Biochemist: Which surface does the nanobody cover on this YARHG domain-containing protein from Bacillota?

Target: MTIEYVLPNSSNEEISESDLENLSEWEVRIARNEIMARHGRKFNDESLQEYFDNCSWYSGTVDPEEFDKDYENNLNELEKKNIVTIKNYEKEKGYN

Starting nanobody: EVQLVESGGGLVQAGGSLRLSCVASGITLSTRFPAWYRQPPGNERDWVATIFKELGFYADSVKGRFTVSRDNAKNTLYLQMNSLEPEDTATYYCWDSSNKIWGQGTLVTVSS

The predicted pose of the binder on its target:
Amino acid sequence: MTIEYVLPNSSNEEISESDLENLSEWEVRIARNEIMARHGRKFNDESLQEYFDNCSWYSGTVDPEEFDKDYENNLNELEKKNIVTIKNYEKEKGYN
Amino acid sequence: EVQLVESGGGLVQAGGSLRLSCVASGITLSTRFPAWYRQPPGNERDWVATIFKELGFYADSVKGRFTVSRDNAKNTLYLQMNSLEPEDTATYYCWDSSNKIWGQGTLVTVSS
């Protein structure tokens, strides 16, 4: 079990609602953001940054504004699709 | 068999403090994201706080007033609640995502 990833396969497998249904609101938020964190994105939100700084796999190398300017090239198509899936789930549940 | 048991709830006046405990038995308390939730009367269950390693993460409504912690030797999750307000009145539950189980809850009532 990969203890420091909420969704270990979210960069290479399609995420479904069933993958999210047993996650807490916090875990769903982390699940979405860890896709970008795998690519070194830093975060303006202090709690997110603190969380990822304590993950052994994480190295923050890219300012969020720079990452977001090149969003389409920083993430593969599946990752972008999975981020949308998770965002839609958060909206449906009222987490945001 | 496997259970989480919350304790420490009660009646407290606004501005007061309580410390909740959640003792796990039959399992080792999750090393991922053990958490506290609360269910106000007549409402849905809301996330309150999560601990990851030694770090606490909090819902905006409780940030600065509540502190989550754990004692792995006692297999116990804690929630220190300070500066309590009437809107903190709820049944408080601990949750273990690894085993996907909830505790039975402990009632906190904050009177004005």
């Amino acid at each position: 079990m990969t203890i420091e990833y909420v969704l270990p396969n979210s960069s290479n497998e399609e995420i479904s609602e069933s993958d999210l249904e047993n996650l807490s609101e916090w875990e769903v938020r982390i699940a979405r953001n860890e896709i970008m964190a795998r690519h070194g994105r830093k975060f303006n939100d202090e709690s997110l940054q603190e969380y990822f700084d304590n993950c052994s796999w994480y190295s923050g190398t890219v300012d969020p504004e720079e990452f977001d300017k090149d969003y389409e090239n920083n993430l593969n198509e599946l990752e972008k699709k999975n981020i949308v899936t998770i965002k839609n789930y958060e909206k449906e549940k009222g987490y945001n | 068999e496997v259970q989480l048991v919350e304790s420490g709830g009660g009646l407290v006046q606004a501005g007061g403090s309580l410390r909740l405990s959640c003792v796990a038995s039959g399992i080792t308390l999750s090393t991922r994201f053990p958490a506290w939730y609360r269910q106000p009367p007549g409402n849905e269950r809301d996330w309150v706080a999560t601990i990851f390693k030694e770090l606490g993460f909090y819902a905006d409504s409780v940030k600065g007033r509540f502190t989550v912690s754990r004692d792995n030797a006692k297999n116990t999750l804690y929630l220190q609640m300070n500066s309590l307000e009437p809107e903190d009145t709820a049944t408080y539950y601990c949750w273990d995502s690894s085993n996907k189980i909830w505790g039975q809850g402990t009632l906190v009532t904050v009177s004005s």

Structural biologist: It covers the target's N-terminal stretch, the region from Asn22 to Glu27, and a helix and loop from Ser47 to Cys55. Nanobody numbering here is sequential along the chain. Every structure and outcome is computed, with predictions standing in for measurements.

Biochemist: What happens with Phe33→Tyr in CDR1 and Ser97→Tyr in CDR3?

Structural biologist: That variant ranks worse than the start. Tyr33 keeps the ring's contacts with target Val6, Glu27 and Tyr51, adding a hydrogen bond to Tyr51. Tyr97 lies against target Asn22 and Leu23 but loses serine's hydrogen bond to Glu27, which may be the cost. Neither substitution is kept.

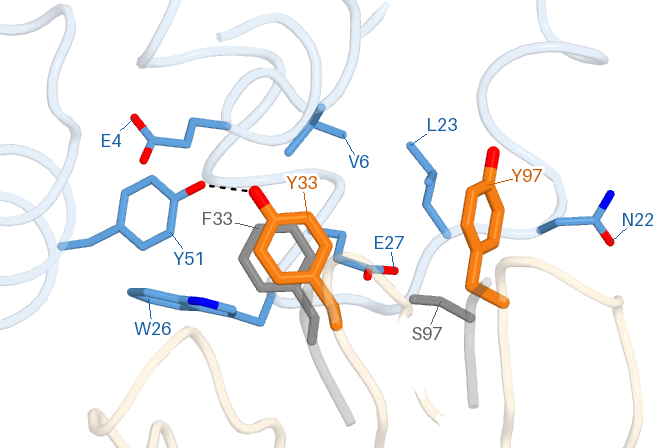
Phe33→Tyr and Ser97→Tyr near target Asn22, Glu27 and Tyr51, with old side chains gray, new ones orange and target residues blue. These views use one predicted model apiece and draw its polar contacts as dashes; some don't hold up in repeat predictions, and the text doesn't count them.

Biochemist: And Phe52→Tyr with Lys53→Asn, both in CDR2?

Structural biologist: They are expected to hurt badly, and the nanobody cannot be placed reliably. Phe52 normally rests against target Tyr51, Asn54 and Cys55, while Lys53 forms a salt bridge with Glu4 and a hydrogen bond to Asn54's backbone. Neutral asparagine cannot supply that charge pairing, a plausible cause.

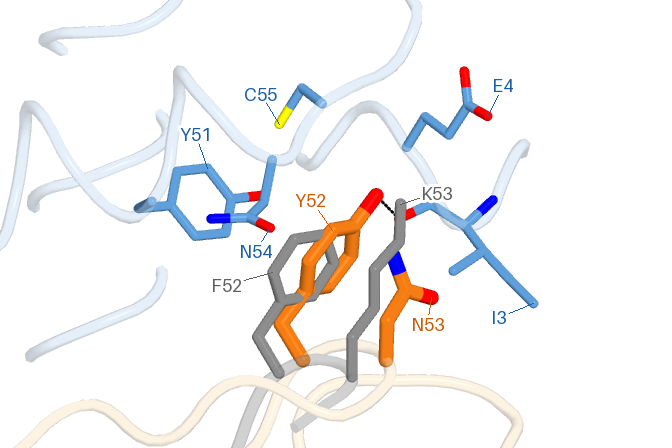
Phe52→Tyr and Lys53→Asn beside target Glu4, Tyr51 and Asn54.

Biochemist: How about Arg32→Met in CDR1 with Trp95→His in CDR3?

Structural biologist: The modelled interaction gets stronger, so this becomes the running best. Met32 only grazes target Ile3, giving up arginine's hydrogen bond to Tyr5's backbone, while His95 retains the contact with Asn22. Elsewhere, framework Tyr37 gains a hydrogen bond to target Ser24's backbone, framework Trp47 reaches Ser24, and Phe52 reaches Glu4. The smaller side chains may let the nanobody settle differently.

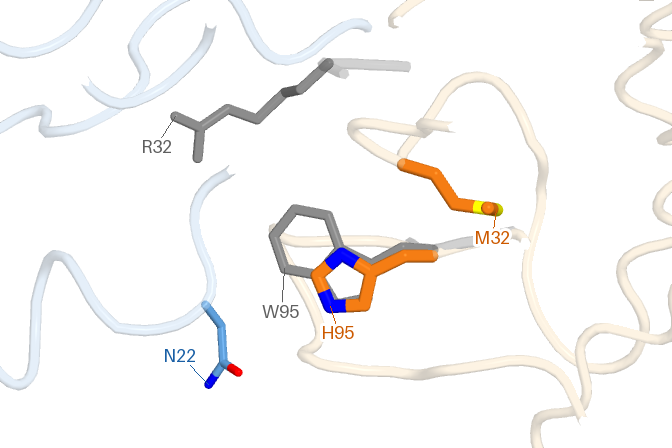
Arg32→Met and Trp95→His with target Asn22, the old binder laid onto the new pose.

Biochemist: What about Phe33→Leu with Phe57→Glu in CDR2?

Structural biologist: The variant ranks far worse, with no trustworthy binding geometry. In the running best, Phe33 meets target Ile3, Val6 and Glu27, and Phe57 meets Trp26, Ser47 and Tyr51. Both rings disappear, and a carboxylate probably suits that aromatic patch poorly.

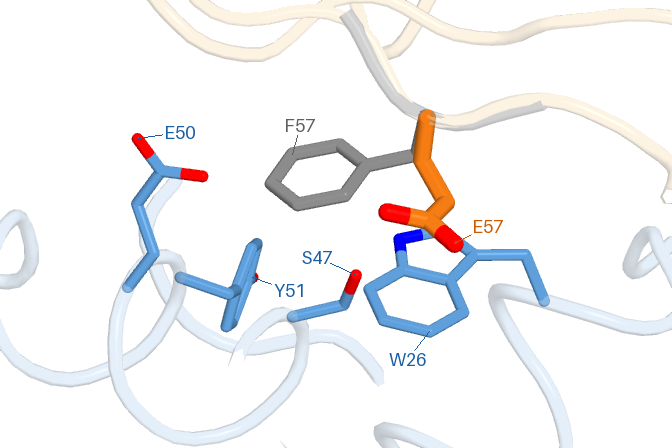
Phe57→Glu near target Trp26 and Tyr51, the variant laid onto the earlier design's pose.

Biochemist: Suppose Phe52→Tyr accompanies the reversal His95→Trp?

Structural biologist: That is predicted to weaken binding greatly. Tyr52 keeps target Tyr51 and Asn54 but loses Glu4 and Cys55. Trp95 touches Asn22 just as histidine does, so its contacts reveal no penalty, though it could share the blame.

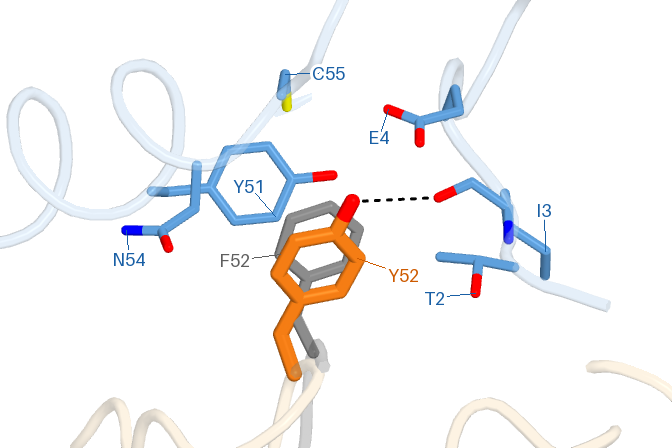
Phe52→Tyr among target Glu4, Tyr51, Asn54 and Cys55.

Biochemist: And Phe52→Leu with Lys100→Gln in CDR3?

Structural biologist: They are expected to hurt severely, leaving the placement uncertain. Leucine is hydrophobic but lacks the flat face that Phe52 offers target Tyr51. The other substitution alters a contact with target Asn22, so the two effects cannot be separated.

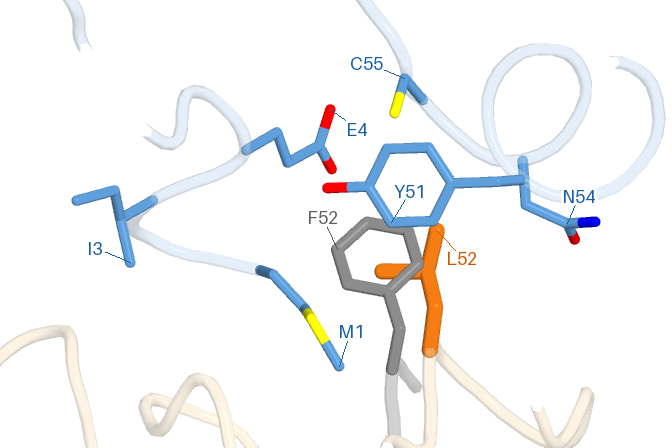
Phe52→Leu near target Tyr51, Asn54 and Cys55.

Biochemist: What do Thr50→Val and Phe57→Ile do in CDR2?

Structural biologist: Together they rank much worse, and no dependable complex emerges. Both original residues lean on target Trp26. Valine keeps threonine's shape without its hydroxyl, while isoleucine may be too short to span Trp26 and Tyr51.

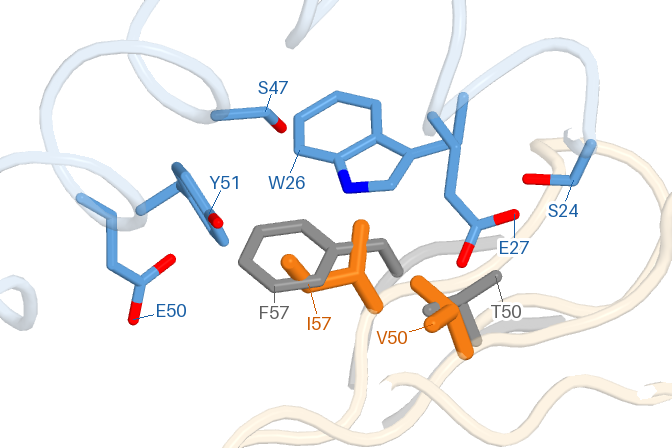
Thr50→Val and Phe57→Ile around target Trp26 and Tyr51.

Biochemist: What of Phe52→Trp with Ser97→Trp?

Structural biologist: The modelled interaction gets far weaker, and the pose is unresolved. An indole may crowd Phe52's site by target Tyr51. The other replaces a small serine that touches target Leu23 and hydrogen-bonds to Glu27.

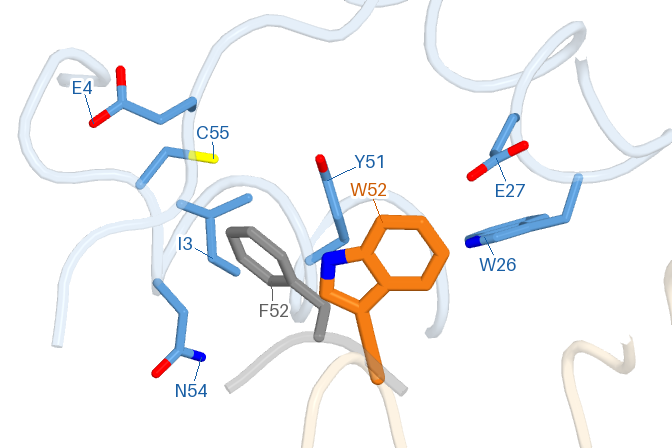
Phe52→Trp near target Glu4, Trp26 and Tyr51.

Biochemist: How does Phe33→Tyr fare alongside Phe57→Leu?

Structural biologist: It ranks far worse, without a credible pose. Tyr33 adds a hydroxyl to a ring near target Ile3 and Val6, and Leu57 removes the ring beside Trp26 and Tyr51. Since an earlier Tyr33 variant still docks, I suspect the leucine more.

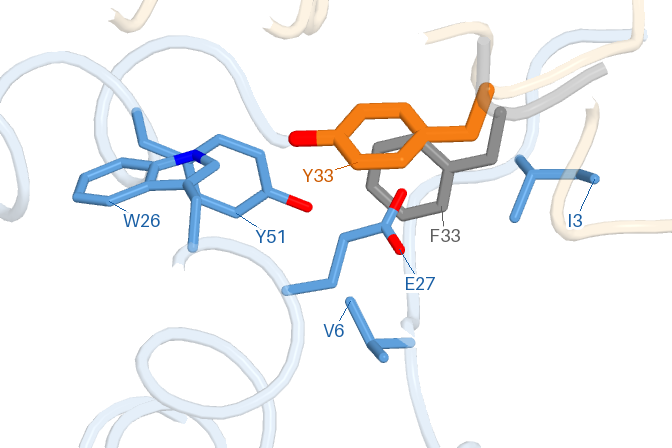
Phe33→Tyr near target Ile3, Val6 and Glu27, the variant laid onto the earlier design's pose.

Biochemist: And Phe52→Tyr with Lys100→Asn?

Structural biologist: The ranking is essentially unchanged, so the running best stays. Tyr52 still meets target Tyr51, Asn54 and Cys55, and hydrogen-bonds to Glu4 and Ile3's backbone. Asn100 adds a hydrogen bond to lysine's existing contact with target Asn22. Tyrosine can apparently fit here, although a gain and a loss could be cancelling.

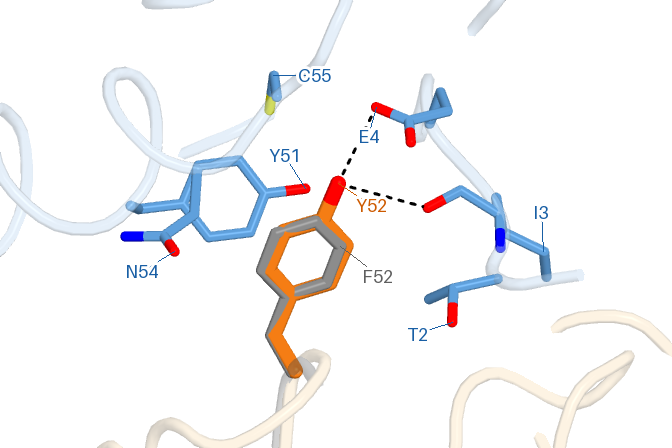
Phe52→Tyr beside target Ile3, Glu4 and Tyr51.

Biochemist: What about Thr31→Arg in CDR1 with Lys100→Asn?

Structural biologist: This pair is predicted to strengthen binding and becomes the running best. Arg31 only brushes target Met1 and Ile3, as threonine does. Asn100 again hydrogen-bonds to Asn22, a natural pairing of amides. That is the visible gain, though neither substitution is tested alone.

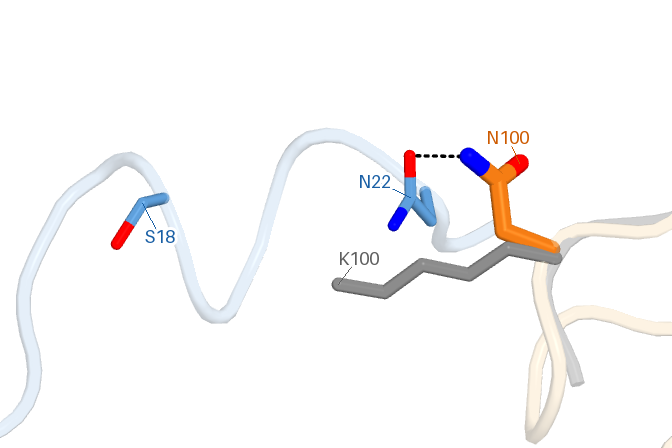
Lys100→Asn near target Ser18 and Asn22.

Biochemist: How do Met32→Lys and Phe52→Leu compare with that?

Structural biologist: They rank far worse, and the nanobody's position becomes uncertain. Met32 has little contact with target Ile3 to lose, whereas Phe52 lies against Glu4, Tyr51, Asn54 and Cys55. Both Leu52 variants fare alike, which points toward the missing ring.

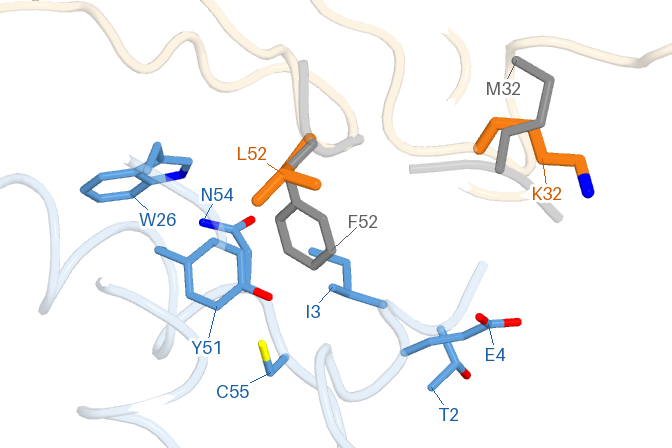
Met32→Lys and Phe52→Leu near target Ile3, Tyr51 and Asn54.

Biochemist: And Ser30→Arg in CDR1 with Phe52→Ser?

Structural biologist: The modelled interaction gets much weaker. Arg30 skims the target's N-terminus and loses Ser30's backbone hydrogen bond with Ile3. Ser52 touches target Tyr51 and hydrogen-bonds through its backbone to Asn54, but no longer reaches Glu4 or Cys55. Lys53 gains contact with Asn54, apparently too little to compensate.

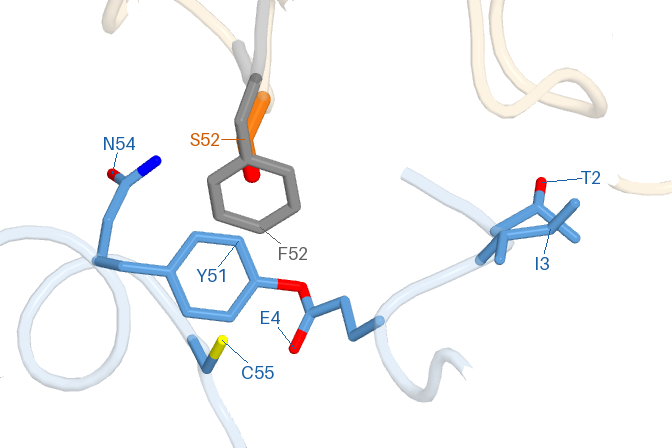
Phe52→Ser among target Glu4, Tyr51, Asn54 and Cys55.

Biochemist: What follows from Arg31→Thr with Phe52→Arg?

Structural biologist: That is expected to hurt greatly. Position 31 stays peripheral. Arg52 forms a salt bridge with target Glu4 and hydrogen bonds to Tyr51 and Ile3's backbone, yet loses Asn54 and Cys55, while Phe33 loses target Tyr5. New polar bonds seem a poor exchange for the ring's fit.

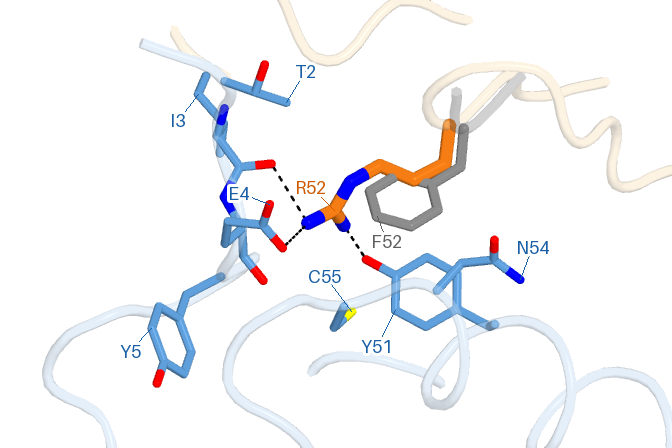
Phe52→Arg beside target Ile3, Glu4 and Tyr51.

Biochemist: How about Lys53→Ser with Phe57→Trp?

Structural biologist: The variant ranks far worse and has no reliable placement. Serine lacks the reach and charge that Lys53 brings to target Thr2 and Glu4. Tryptophan stays aromatic but may be too bulky beside Trp26 and Tyr51. Either could be responsible.

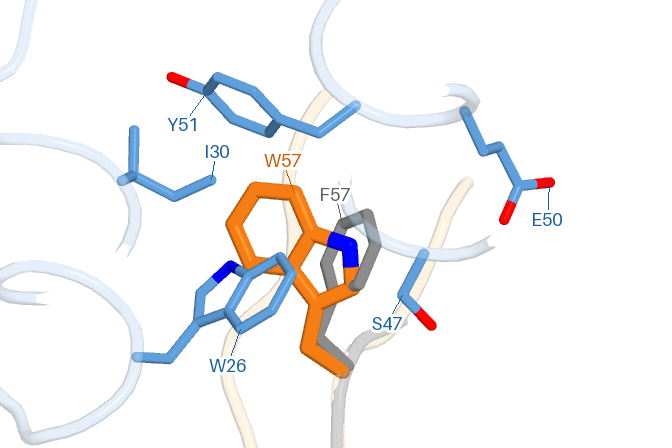
Phe57→Trp near target Trp26 and Tyr51, the variant laid onto the earlier design's pose.

Biochemist: And Ser30→His with Arg31→Tyr?

Structural biologist: They rank about level with the running best and are not kept. His30 trades the backbone hydrogen bond with target Ile3 for contact with Met1 and Thr2, and Tyr31 rests more fully on Met1. This edge seems tolerant.

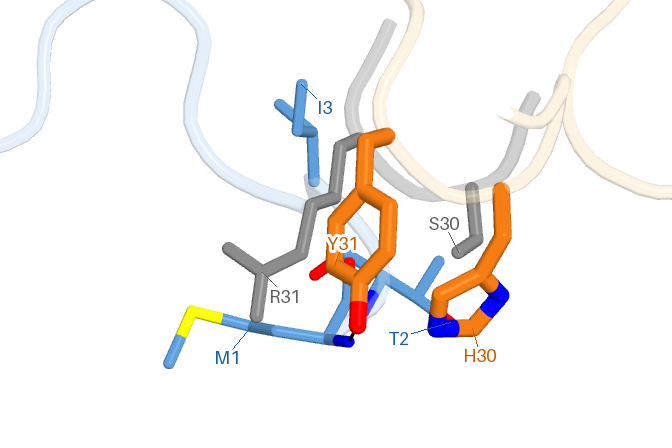
Ser30→His and Arg31→Tyr beside target Met1, Thr2 and Ile3.

Biochemist: Which design is best overall?

Structural biologist: The one carrying Thr31→Arg, Arg32→Met, Trp95→His and Lys100→Asn. It ranks far better than the start, with a confidently predicted interface.

Final nanobody: EVQLVESGGGLVQAGGSLRLSCVASGITLSRMFPAWYRQPPGNERDWVATIFKELGFYADSVKGRFTVSRDNAKNTLYLQMNSLEPEDTATYYCHDSSNNIWGQGTLVTVSS

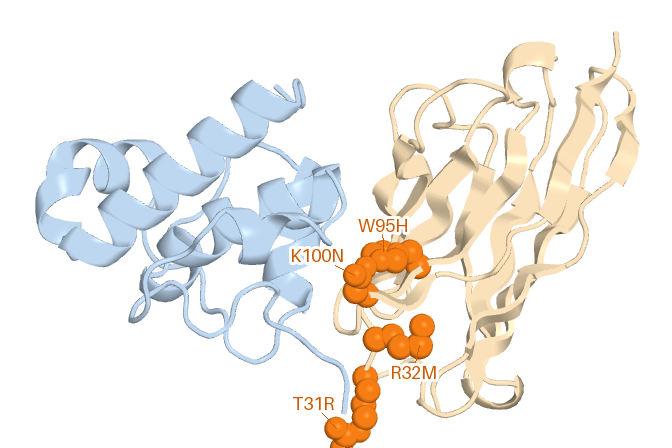
The final complex, with the target pale blue, the binder pale orange and side chains differing from the start as orange spheres.

Biochemist: So what does this target want from a binder?

Structural biologist: The predictions favor an aromatic core: Phe52 against target Tyr51, Asn54 and Cys55, Phe57 against Trp26 and Tyr51, and Phe33 against Ile3, Tyr5 and Val6. The nanobody's Tyr37, Trp47 and Thr50 cover target Ser24 and Trp26, and its Leu55 meets Glu50 and Asn54.

Around that core, they favor positive Lys53 for target Glu4, small polar Ser97 for Glu27, and the Asn100 amide for Asn22. Met32 and His95 are favored as a pair, while positions 30 and 31 allow some variety.

They argue against replacing the phenylalanines, with tyrosine at 52 tolerated in only one pairing, and against removing Lys53's charge or enlarging Ser97. Because substitutions always come in pairs here, each single-position preference remains an inference.